# Fitting a nanobody to an ester cyclase

A phenylalanine stands out from a helix near the end of an ester cyclase from Actinomycetota, our target. Greasy side chains surround it, while a second helix, a short strand and several loops add charged and polar groups to the site. The binder is a 113-residue nanobody, with three binding loops (CDR1, CDR2 and CDR3) on a supporting framework. All structures and binding outcomes here come from computation, not measurement.

Target sequence: MSPEELRALVRRHIEAGFNLGDWTVCQETLADDYTAFYGADGEANVGRDEYVKACRFLRKSFPDVNITIEDLVVEGDKVVMRYTERGTLTGRGFLGIEPEGQAYAKPGTTVYRVADGRLAESWGVEDTLGWFRQLGKVPDLG

Starting nanobody: EVQLVESGGGVVQPGGSLRLSCVASRITFGLSLMAWYRQTPGNQRDWLATIVTGVPPLYADSVKGRFTVSRDNAKNTVYLQMNSLRPEDTALYYCRDEWFDYWGQGTLVTVSS

Folding the sequences together gives this model.
Amino acid sequence: MSPEELRALVRRHIEAGFNLGDWTVCQETLADDYTAFYGADGEANVGRDEYVKACRFLRKSFPDVNITIEDLVVEGDKVVMRYTERGTLTGRGFLGIEPEGQAYAKPGTTVYRVADGRLAESWGVEDTLGWFRQLGKVPDLG
Amino acid sequence: EVQLVESGGGVVQPGGSLRLSCVASRITFGLSLMAWYRQTPGNQRDWLATIVTGVPPLYADSVKGRFTVSRDNAKNTVYLQMNSLRPEDTALYYCRDEWFDYWGQGTLVTVSS
């Protein structure tokens, strides 16, 4: 795939899939064995179906959740997406937090590996502490 | 599909300690936000604590300083260490994967005077 085609795949997954709540598009852009990795040693991970289910679940708390793609950088078979996720807590309570319209902007970076025209793996980092602070939860740092 | 199984509940004297375990059926904590809740008869489930990848744990004010949540990823297990237990801590204790909306079936803790 060309760099332009790689960028288009990621845009389709995020903008046509996740942002529009089109879970068919979201799932189709992911390989059958897609794995999303989190954490330094990769021991925290989810497969395709659980990833899509988590995305659907997030909308129960944040019906307006949306990802803005800030940058797409291509190198070989990898696409790096720098993004900002935004939402408003107006649905179901989350982490013991009552819905009072709390808004957030959570920056993150995801590295996708592409294989056979689909997203095969991702590695993500995001500002979870900032997210919780904006929702009214401040972890006890001691 | 993730199944969550709580254990470690029982009867304990006031001032005592108990450690609850929550075993997940597979390693899928990448998007997981693991939490502990409790429920007394006739009431809603109350949030107690959440363990989150990359940040310090969160605690409800009612349990801060007495309860500690921890994780052993090698065993797919989340723990709730409960110290200085009081009769009002008597409840059915649940773990929850908040990200995937999975609940365990609960484990009963009784603090009898």
């Amino acid at each position: 795939m060309s760099p332009e085609e790689l960028r288009a795949l990621v845009r389709r997954h995020i903008e046509a899939g996740f942002n529009l709540g089109d879970w068919t598009v979201c799932q189709e852009t992911l390989a059958d064995d897609y794995t999303a990795f989190y954490g330094a040693d990769g021991e925290a991970n989810v497969g395709r179906d659980e990833y899509v289910k988590a995305c659907r679940f997030l909308r129960k708390s944040f019906p307006d959740v949306n990802i803005t793609i800030e940058d797409l950088v291509v190198e070989g078979d990898k696409v790096v997406m720098r993004y900002t996720e935004r939402g408003t807590l107006t649905g179901r309570g989350f982490l013991g937090i009552e819905p009072e319209g709390q808004a957030y902007a959570k920056p993150g970076t995801t590295v996708y590996r592409v294989a056979d025209g689909r997203l095969a793996e991702s590695w993500g980092v995001e500002d979870t502490l900032g997210w919780f602070r904006q929702l009214g939860k401040v972890p006890d740092l001691g | 599909e993730v199944q969550l199984v709580e254990s470690g509940g029982g009867v304990v004297q006031p001032g005592g300690s108990l450690r609850l375990s929550c075993v997940a059926s597979r390693i899928t904590f990448g998007l997981s936000l693991m939490a502990w809740y409790r429920q007394t008869p006739g009431n809603q489930r109350d949030w107690l604590a959440t363990i989150v990848t990359g940040v310090p744990p969160l605690y409800a004010d009612s349990v801060k300083g007495r309860f500690t949540v921890s994780r052993d990823n090698a065993k797919n297990t989340v723990y709730l260490q409960m110290n200085s237990l009081r009769p009002e801590d008597t409840a059915l204790y649940y773990c929850r994967d908040e990200w995937f909306d999975y609940w365990g079936q609960g484990t009963l803790v009784t603090v009898s005077s």

Residues are numbered sequentially along each chain, without an antibody numbering scheme. That phenylalanine is the target's Phe132, and the binder's Leu33, Val52, Val55 and Leu58 gather around it. Each step makes one or more swaps in the binder and is compared with the running best, initially the starting design.

## The hydrophobic patch and its edges

Val55→Arg/Glu98→Arg opens the run, and computed binding goes down sharply. Val55, in CDR2, lies against the target's Thr128, Leu129 and Phe132, while Glu98, in CDR3, rests on the target's Leu95. With the arginines in place, the model cannot settle on a reliable pose. Long, charged side chains plausibly suit this oily surface poorly, though either swap could be responsible.

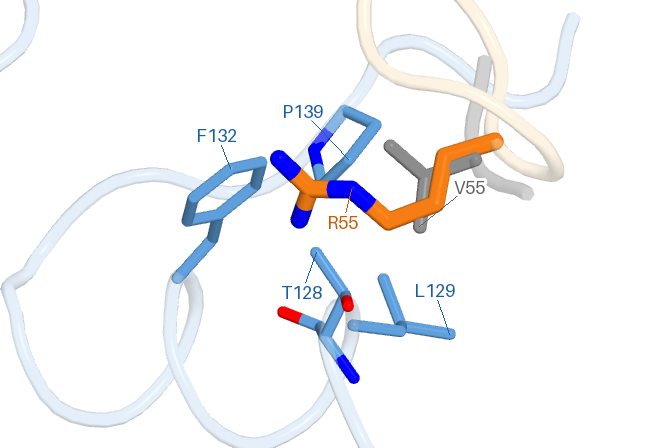
Val55→Arg, laid onto the earlier pose near the target's Thr128, Leu129 and Phe132, with the old side chain gray, the new one orange and target residues blue. Throughout, dashed lines are the polar contacts of just the one model drawn; some don't hold up in repeat predictions, and the text doesn't count them.

With Glu98→Met/Tyr102→Gln, both in CDR3, the design ranks worse. Met98 only grazes the target's Phe57 and Leu95, and Gln102 offers no lasting replacement for the tyrosine's hydrogen bond to the target's Lys53. Between them, the binder's Trp99 and Phe100 lose packing on the target's Trp131 and Ala54, respectively. The binder's Phe29 picks up Ala54, but the loop as a whole seems less well seated.

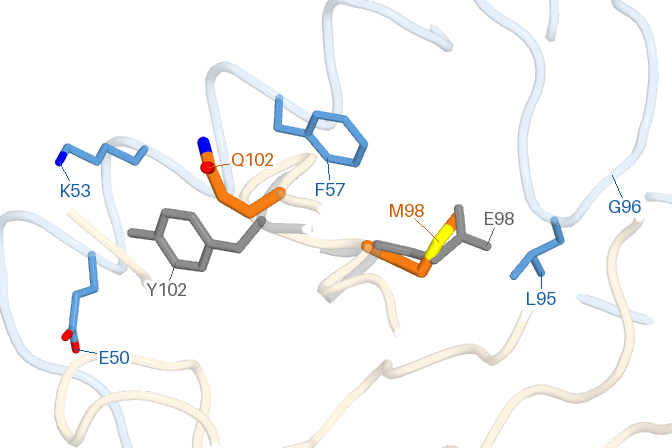
Glu98→Met/Tyr102→Gln, with the target's Lys53, Phe57 and Leu95.

For Leu33→Val in CDR1, the predicted effect is negative. Leucine reaches the target's Phe94, Leu95 and Phe132, whereas valine just brushes Leu95. Both side chains are hydrophobic, so the likely issue is reach: valine is a carbon shorter and branches right beside the backbone.

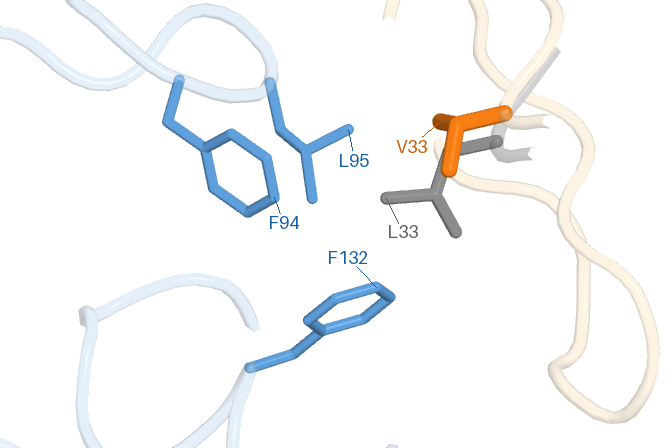
Leu33→Val, with the target's Phe94, Leu95 and Phe132.

Gly30→Arg, also in CDR1, leaves computed binding about level. Glycine hardly meets the target's Ala44, while arginine lies against both Glu43 and Ala44. No salt bridge appears, and extra contact at this edge brings no clear gain, so the running best keeps its glycine.

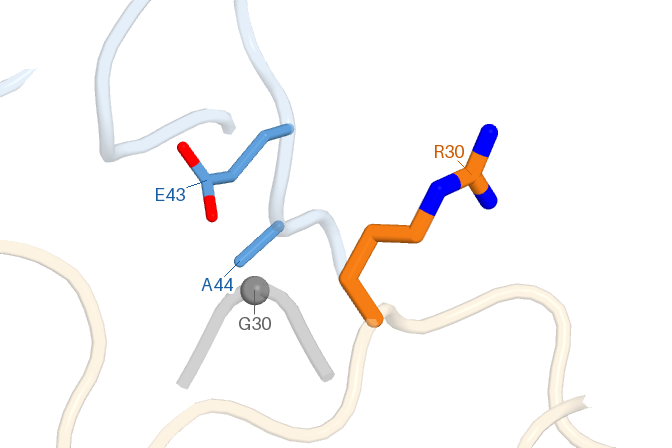
Gly30→Arg beside the target's Glu43 and Ala44, with the old binder laid onto the new pose.

## CDR2 and the surface around Phe132

Arg26→Ser/Leu58→Ser comes out behind in the prediction. Neither residue at CDR1 position 26 makes lasting contact with the target here. In CDR2, however, Leu58 covers the target's Phe132, Lys137 and Pro139, and serine retains only a faint touch on Lys137. The binder's framework residue Trp47 also loses its packing on the target's Leu95. The missing hydrophobic bulk is the likelier cause, although the swaps are not separated.

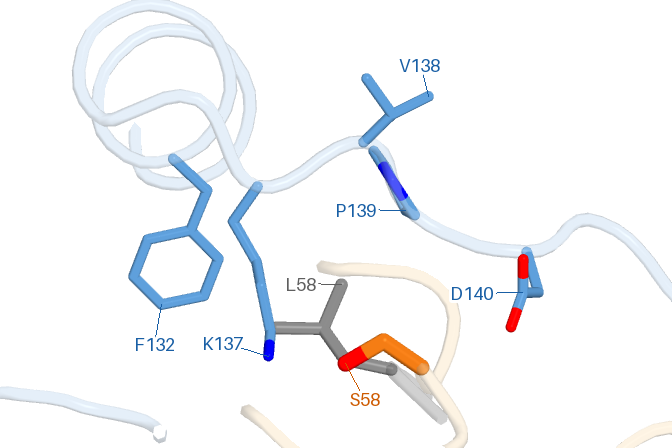
Leu58→Ser, with the target's Phe132, Lys137 and Pro139.

The next step, Val52→Ile/Leu58→Ala in CDR2, ranks worse than the running best. Isoleucine stays on the target's Phe132, as valine does. Alanine falls short of that ring and merely skims the target's Lys137, Pro139 and Asp140, while the binder's Val55 slips off Phe132 too. This again suggests that position 58 needs size, and it leaves isoleucine's own effect unknown.

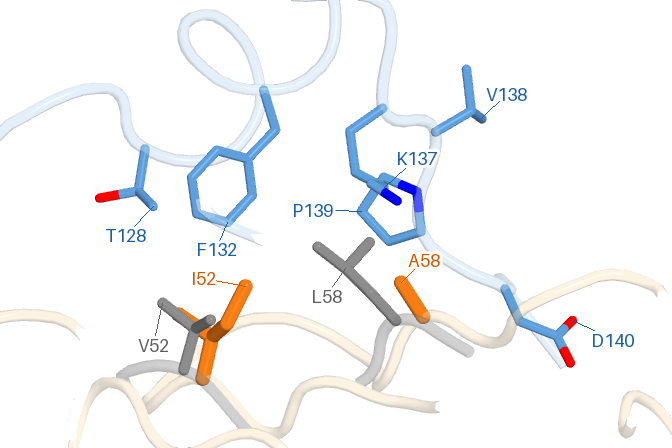
Val52→Ile/Leu58→Ala, with the target's Phe132, Lys137, Pro139 and Asp140.

## CDR3 beside Leu95 and Arg92

Glu98→Gly sends computed binding up. Glutamate packs on the target's Leu95, and glycine has only slight contact with Leu95 and Phe57, so the gains lie elsewhere. The binder's Thr28 forms a backbone-to-backbone hydrogen bond with the target's Asn45, its Phe29 reaches the target's Ala54, and its Trp47 hydrogen bonds to the backbone of Leu95. The binder's Arg96 also no longer sits close to the target's like-charged Arg92.

Removing an acid from beside a leucine may help, but the designs carrying methionine or arginine here do that too and rank worse, albeit with other swaps. Glycine's small size and flexible backbone may be what lets the binder settle. Gly98 is carried forward.

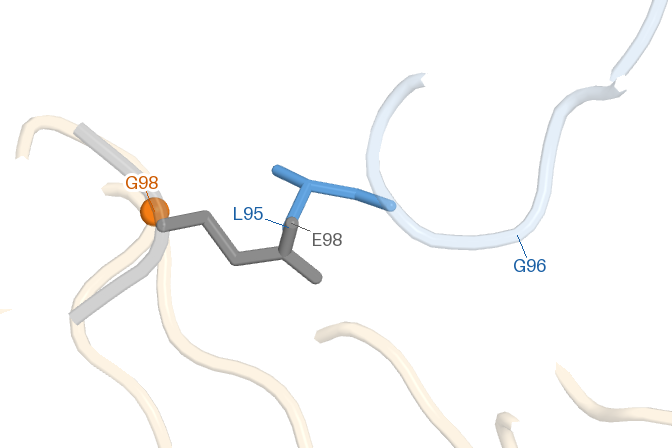
Glu98→Gly, with the target's Leu95 and Gly96.

After Asp101→Ser, further along CDR3, the design ranks worse. Aspartate packs on the target's Phe57 and forms a salt bridge with its Arg92. Neutral serine cannot pair charges and scarcely reaches Phe57. The binder's Thr28 bond to Asn45 disappears as well, as does its Tyr102 packing on Lys53, so the acid may help position the binder.

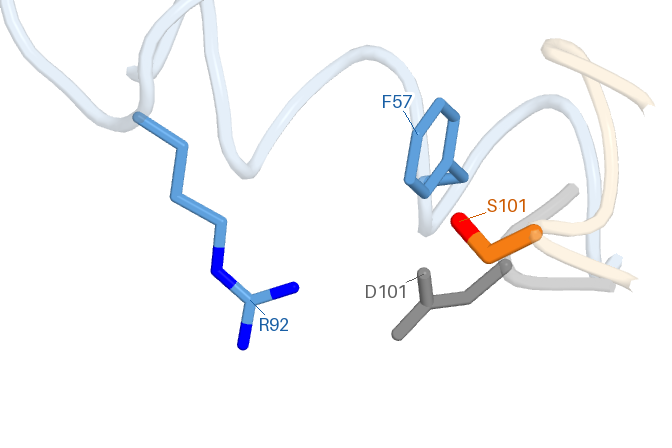
Asp101→Ser, with the target's Phe57 and Arg92.

## Across the site, from Leu129 to Ala44

Trimming CDR2 with Val55→Ala has a negative predicted effect. In the running best, valine rests on the target's Thr128 and Leu129, while alanine keeps only Leu129. No charge or polarity is introduced, so the cost probably comes from covering less of this helix.

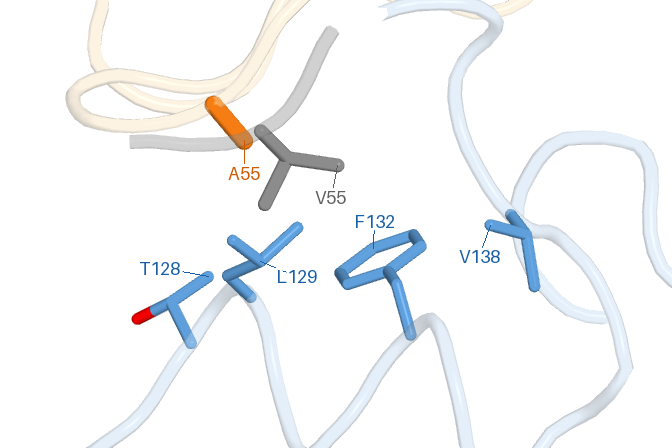
Val55→Ala, with the target's Thr128, Leu129 and Phe132.

Ser32→Val/Leu33→Val, a pair of CDR1 neighbors, falls far behind in the prediction. Ser32 has no regular partner, and Val32 gains only a glancing contact with the target's Ala44. Val33 holds the target's Leu95 but gives up Phe132. Elsewhere, the binder's Arg26 loses a salt bridge to the target's Glu50, and its Phe29 leaves Ala54. The drop exceeds that of Leu33→Val alone on the starting design, so adjacent branched residues may strain the loop.

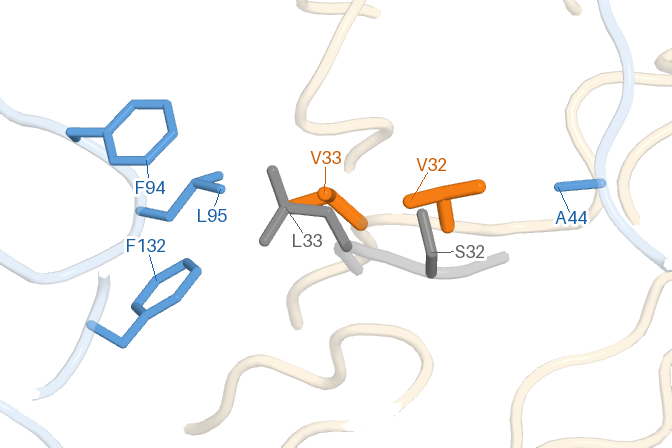
Ser32→Val/Leu33→Val, with the target's Ala44, Leu95 and Phe132.

Computed binding goes down with Gly30→Lys/Leu33→Val. Lysine finds no stable partner, losing even glycine's light touch on the target's Ala44. This time Val33 keeps both Leu95 and Phe132 of the target, so its own contacts do not explain the result. The losses come earlier in CDR1, where Thr28 lets go of the target's Asn45 and Phe29 leaves the target's Tyr38 and Val46. Still, every design with Val33 has ranked worse.

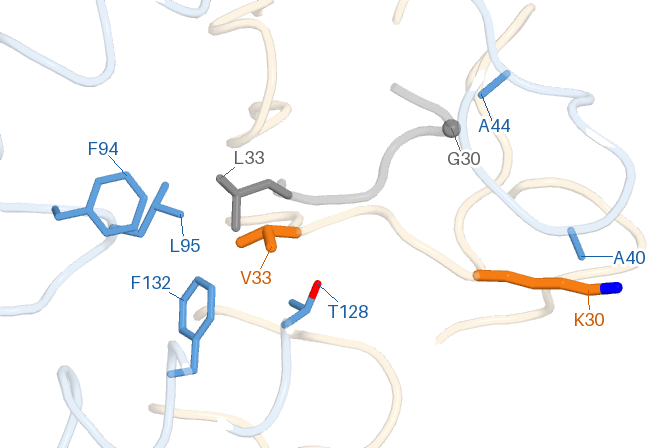
Gly30→Lys/Leu33→Val, with the target's Ala44, Leu95 and Phe132.

At the base of CDR3, Arg96→Asn ranks worse. Arginine now packs on the target's Phe57, whereas the shorter asparagine only grazes the target's Leu95. The binder's Thr28, Phe29 and Trp47 all lose the contacts they gained with Gly98. Despite its earlier closeness to a positive charge, this long side chain appears to help hold the pose.

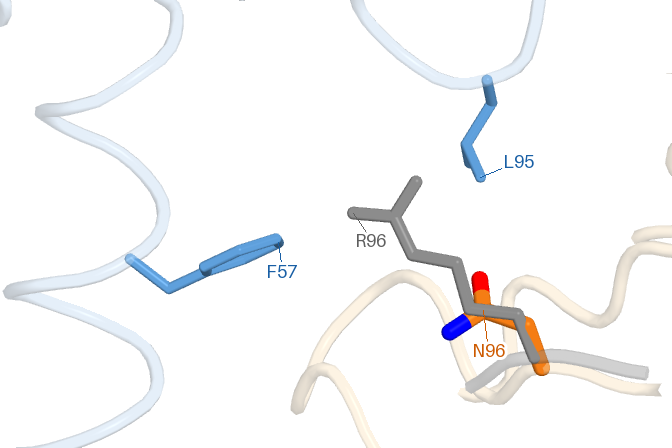
Arg96→Asn, with the target's Phe57 and Leu95.

## CDR2 against the Phe132 helix

The predicted effect of Val52→Gln is strongly negative. Valine sits directly on the target's Phe132, and the glutamine variant yields no trustworthy pose from which to read contacts. Isoleucine preserved that packing earlier, which suggests that a longer, polar amide is hard to accommodate against the ring.

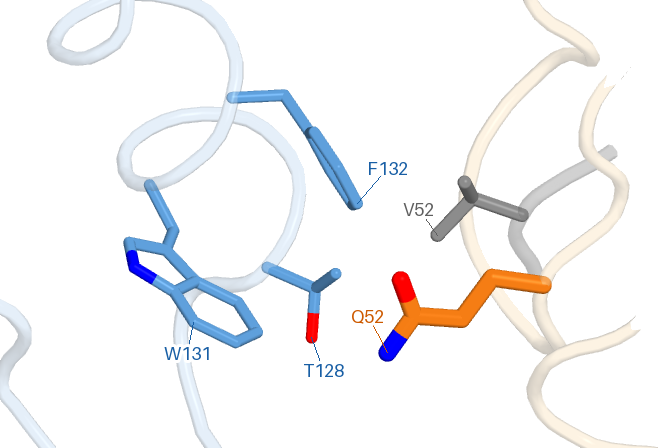
Val52→Gln, with the target's Thr128, Trp131 and Phe132.

With Val55→Asp, computed binding goes down steeply. Valine's packing on the target's Thr128 and Leu129 gives way to a complex the model cannot place with confidence. Aspartate is close to valine in size, so the probable cost is stripping water from a charge that has no partner. Together with the alanine and arginine designs, this points to a need for moderate, nonpolar bulk.

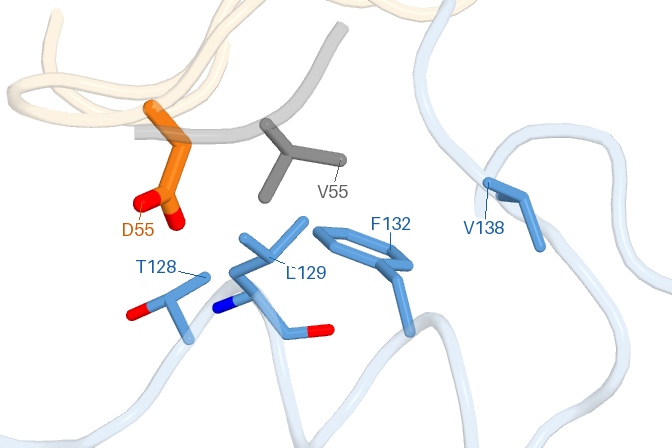
Val55→Asp, with the target's Thr128, Leu129 and Phe132.

## Side chains facing Tyr38, Ile97 and Trp131

Phe29→Tyr/Leu58→Phe comes out ahead in the prediction. In CDR1, tyrosine keeps the phenylalanine's partners on the target: Tyr38, Val46 and Ala54. In CDR2, Phe58 retains the target's Phe132 and Lys137 and trades Pro139 for Ile97. A broad ring may fill this hydrophobic corner better than leucine, but neither swap is tested alone, so the credit stays with the pair. Both join Gly98 in the running best.

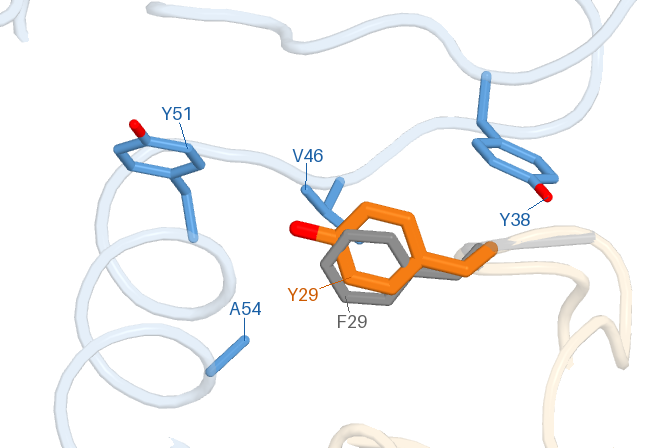
Phe29→Tyr, with the target's Tyr38, Val46, Tyr51 and Ala54.

Phe58→Gln then ranks worse. Glutamine stays against the target's Lys137 and adds a hydrogen bond to its backbone, but it abandons Ile97 and Phe132. The new bond apparently does not repay the lost hydrophobic packing. As with serine and alanine here, leaving Phe132 goes with weaker predicted binding.

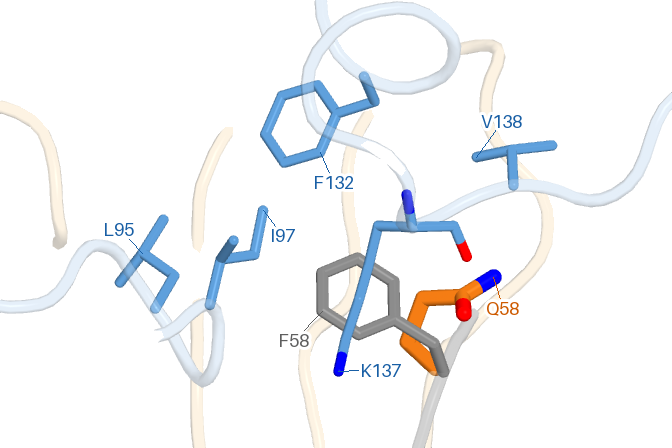
Phe58→Gln, with the target's Ile97, Phe132 and Lys137.

Thr50→Leu/Trp99→Ile has a large negative predicted effect. In CDR2, Thr50 both packs on the target's Leu95 and hydrogen bonds to its backbone. Leucine keeps the packing and adds the target's Phe132, but has no hydroxyl for the bond. In CDR3, Trp99 lies against the target's Trp131, while isoleucine contacts the target's Ala54 instead.

The binder's Thr28 and Trp47 also lose their hydrogen bonds, and new contacts form with the target's Lys137, Val138 and Asp140. The binder seems to shift toward that tail, and either swap could be the cause.

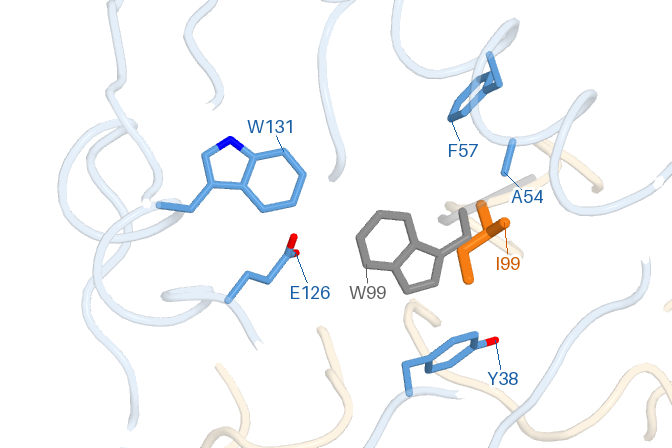
Trp99→Ile, with the target's Ala54, Phe57 and Trp131.

## What this target wants

The best design overall carries Phe29→Tyr/Leu58→Phe/Glu98→Gly. It ranks far better than the start, and its interface is predicted with confidence.

Final nanobody: EVQLVESGGGVVQPGGSLRLSCVASRITYGLSLMAWYRQTPGNQRDWLATIVTGVPPFYADSVKGRFTVSRDNAKNTVYLQMNSLRPEDTALYYCRDGWFDYWGQGTLVTVSS

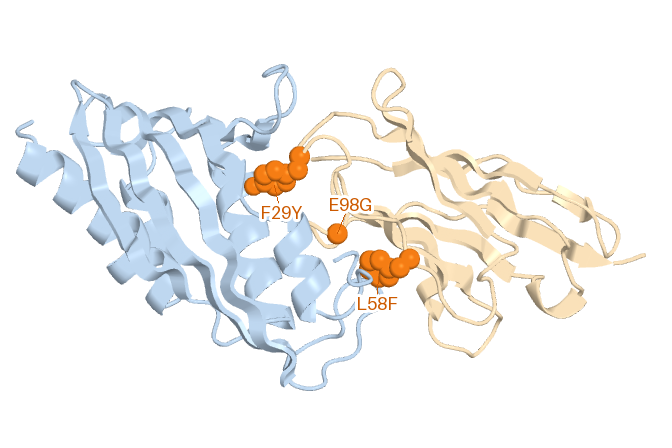
The whole final complex, with the target pale blue, the binder pale orange and the side chains that differ from the start as orange spheres.

The predictions favor a hydrophobic cover over the target's Phe132. On the binder, that means leucine at 33, compact nonpolar side chains such as valine at 52 and 55, and a large hydrophobic one at 58, where phenylalanine also reaches the target's Ile97.

Around this center, the favored design uses aromatic rings: its Tyr29 lies on the target's Tyr38, Val46 and Ala54, its Trp99 on Trp131, and its Phe100 and Tyr102 along the Lys53 helix. Hydrogen bonds to the target's backbone add anchors, from the binder's Trp47 and Thr50 to Leu95 and from its Arg26 and Thr28 to Asn45. Arg26 also pairs with the target's Glu50.

In CDR3, the predictions prefer glycine at 98, arginine at 96 and aspartate at 101, although the aspartate's salt bridge is not among the final model's contacts. Binder position 30 tolerates arginine without clear benefit. They argue against polar or charged side chains at binder positions 52, 55 and 58, against shortening 33, 55 or 58, and against giving up the Thr50 hydroxyl and the Trp99 ring together.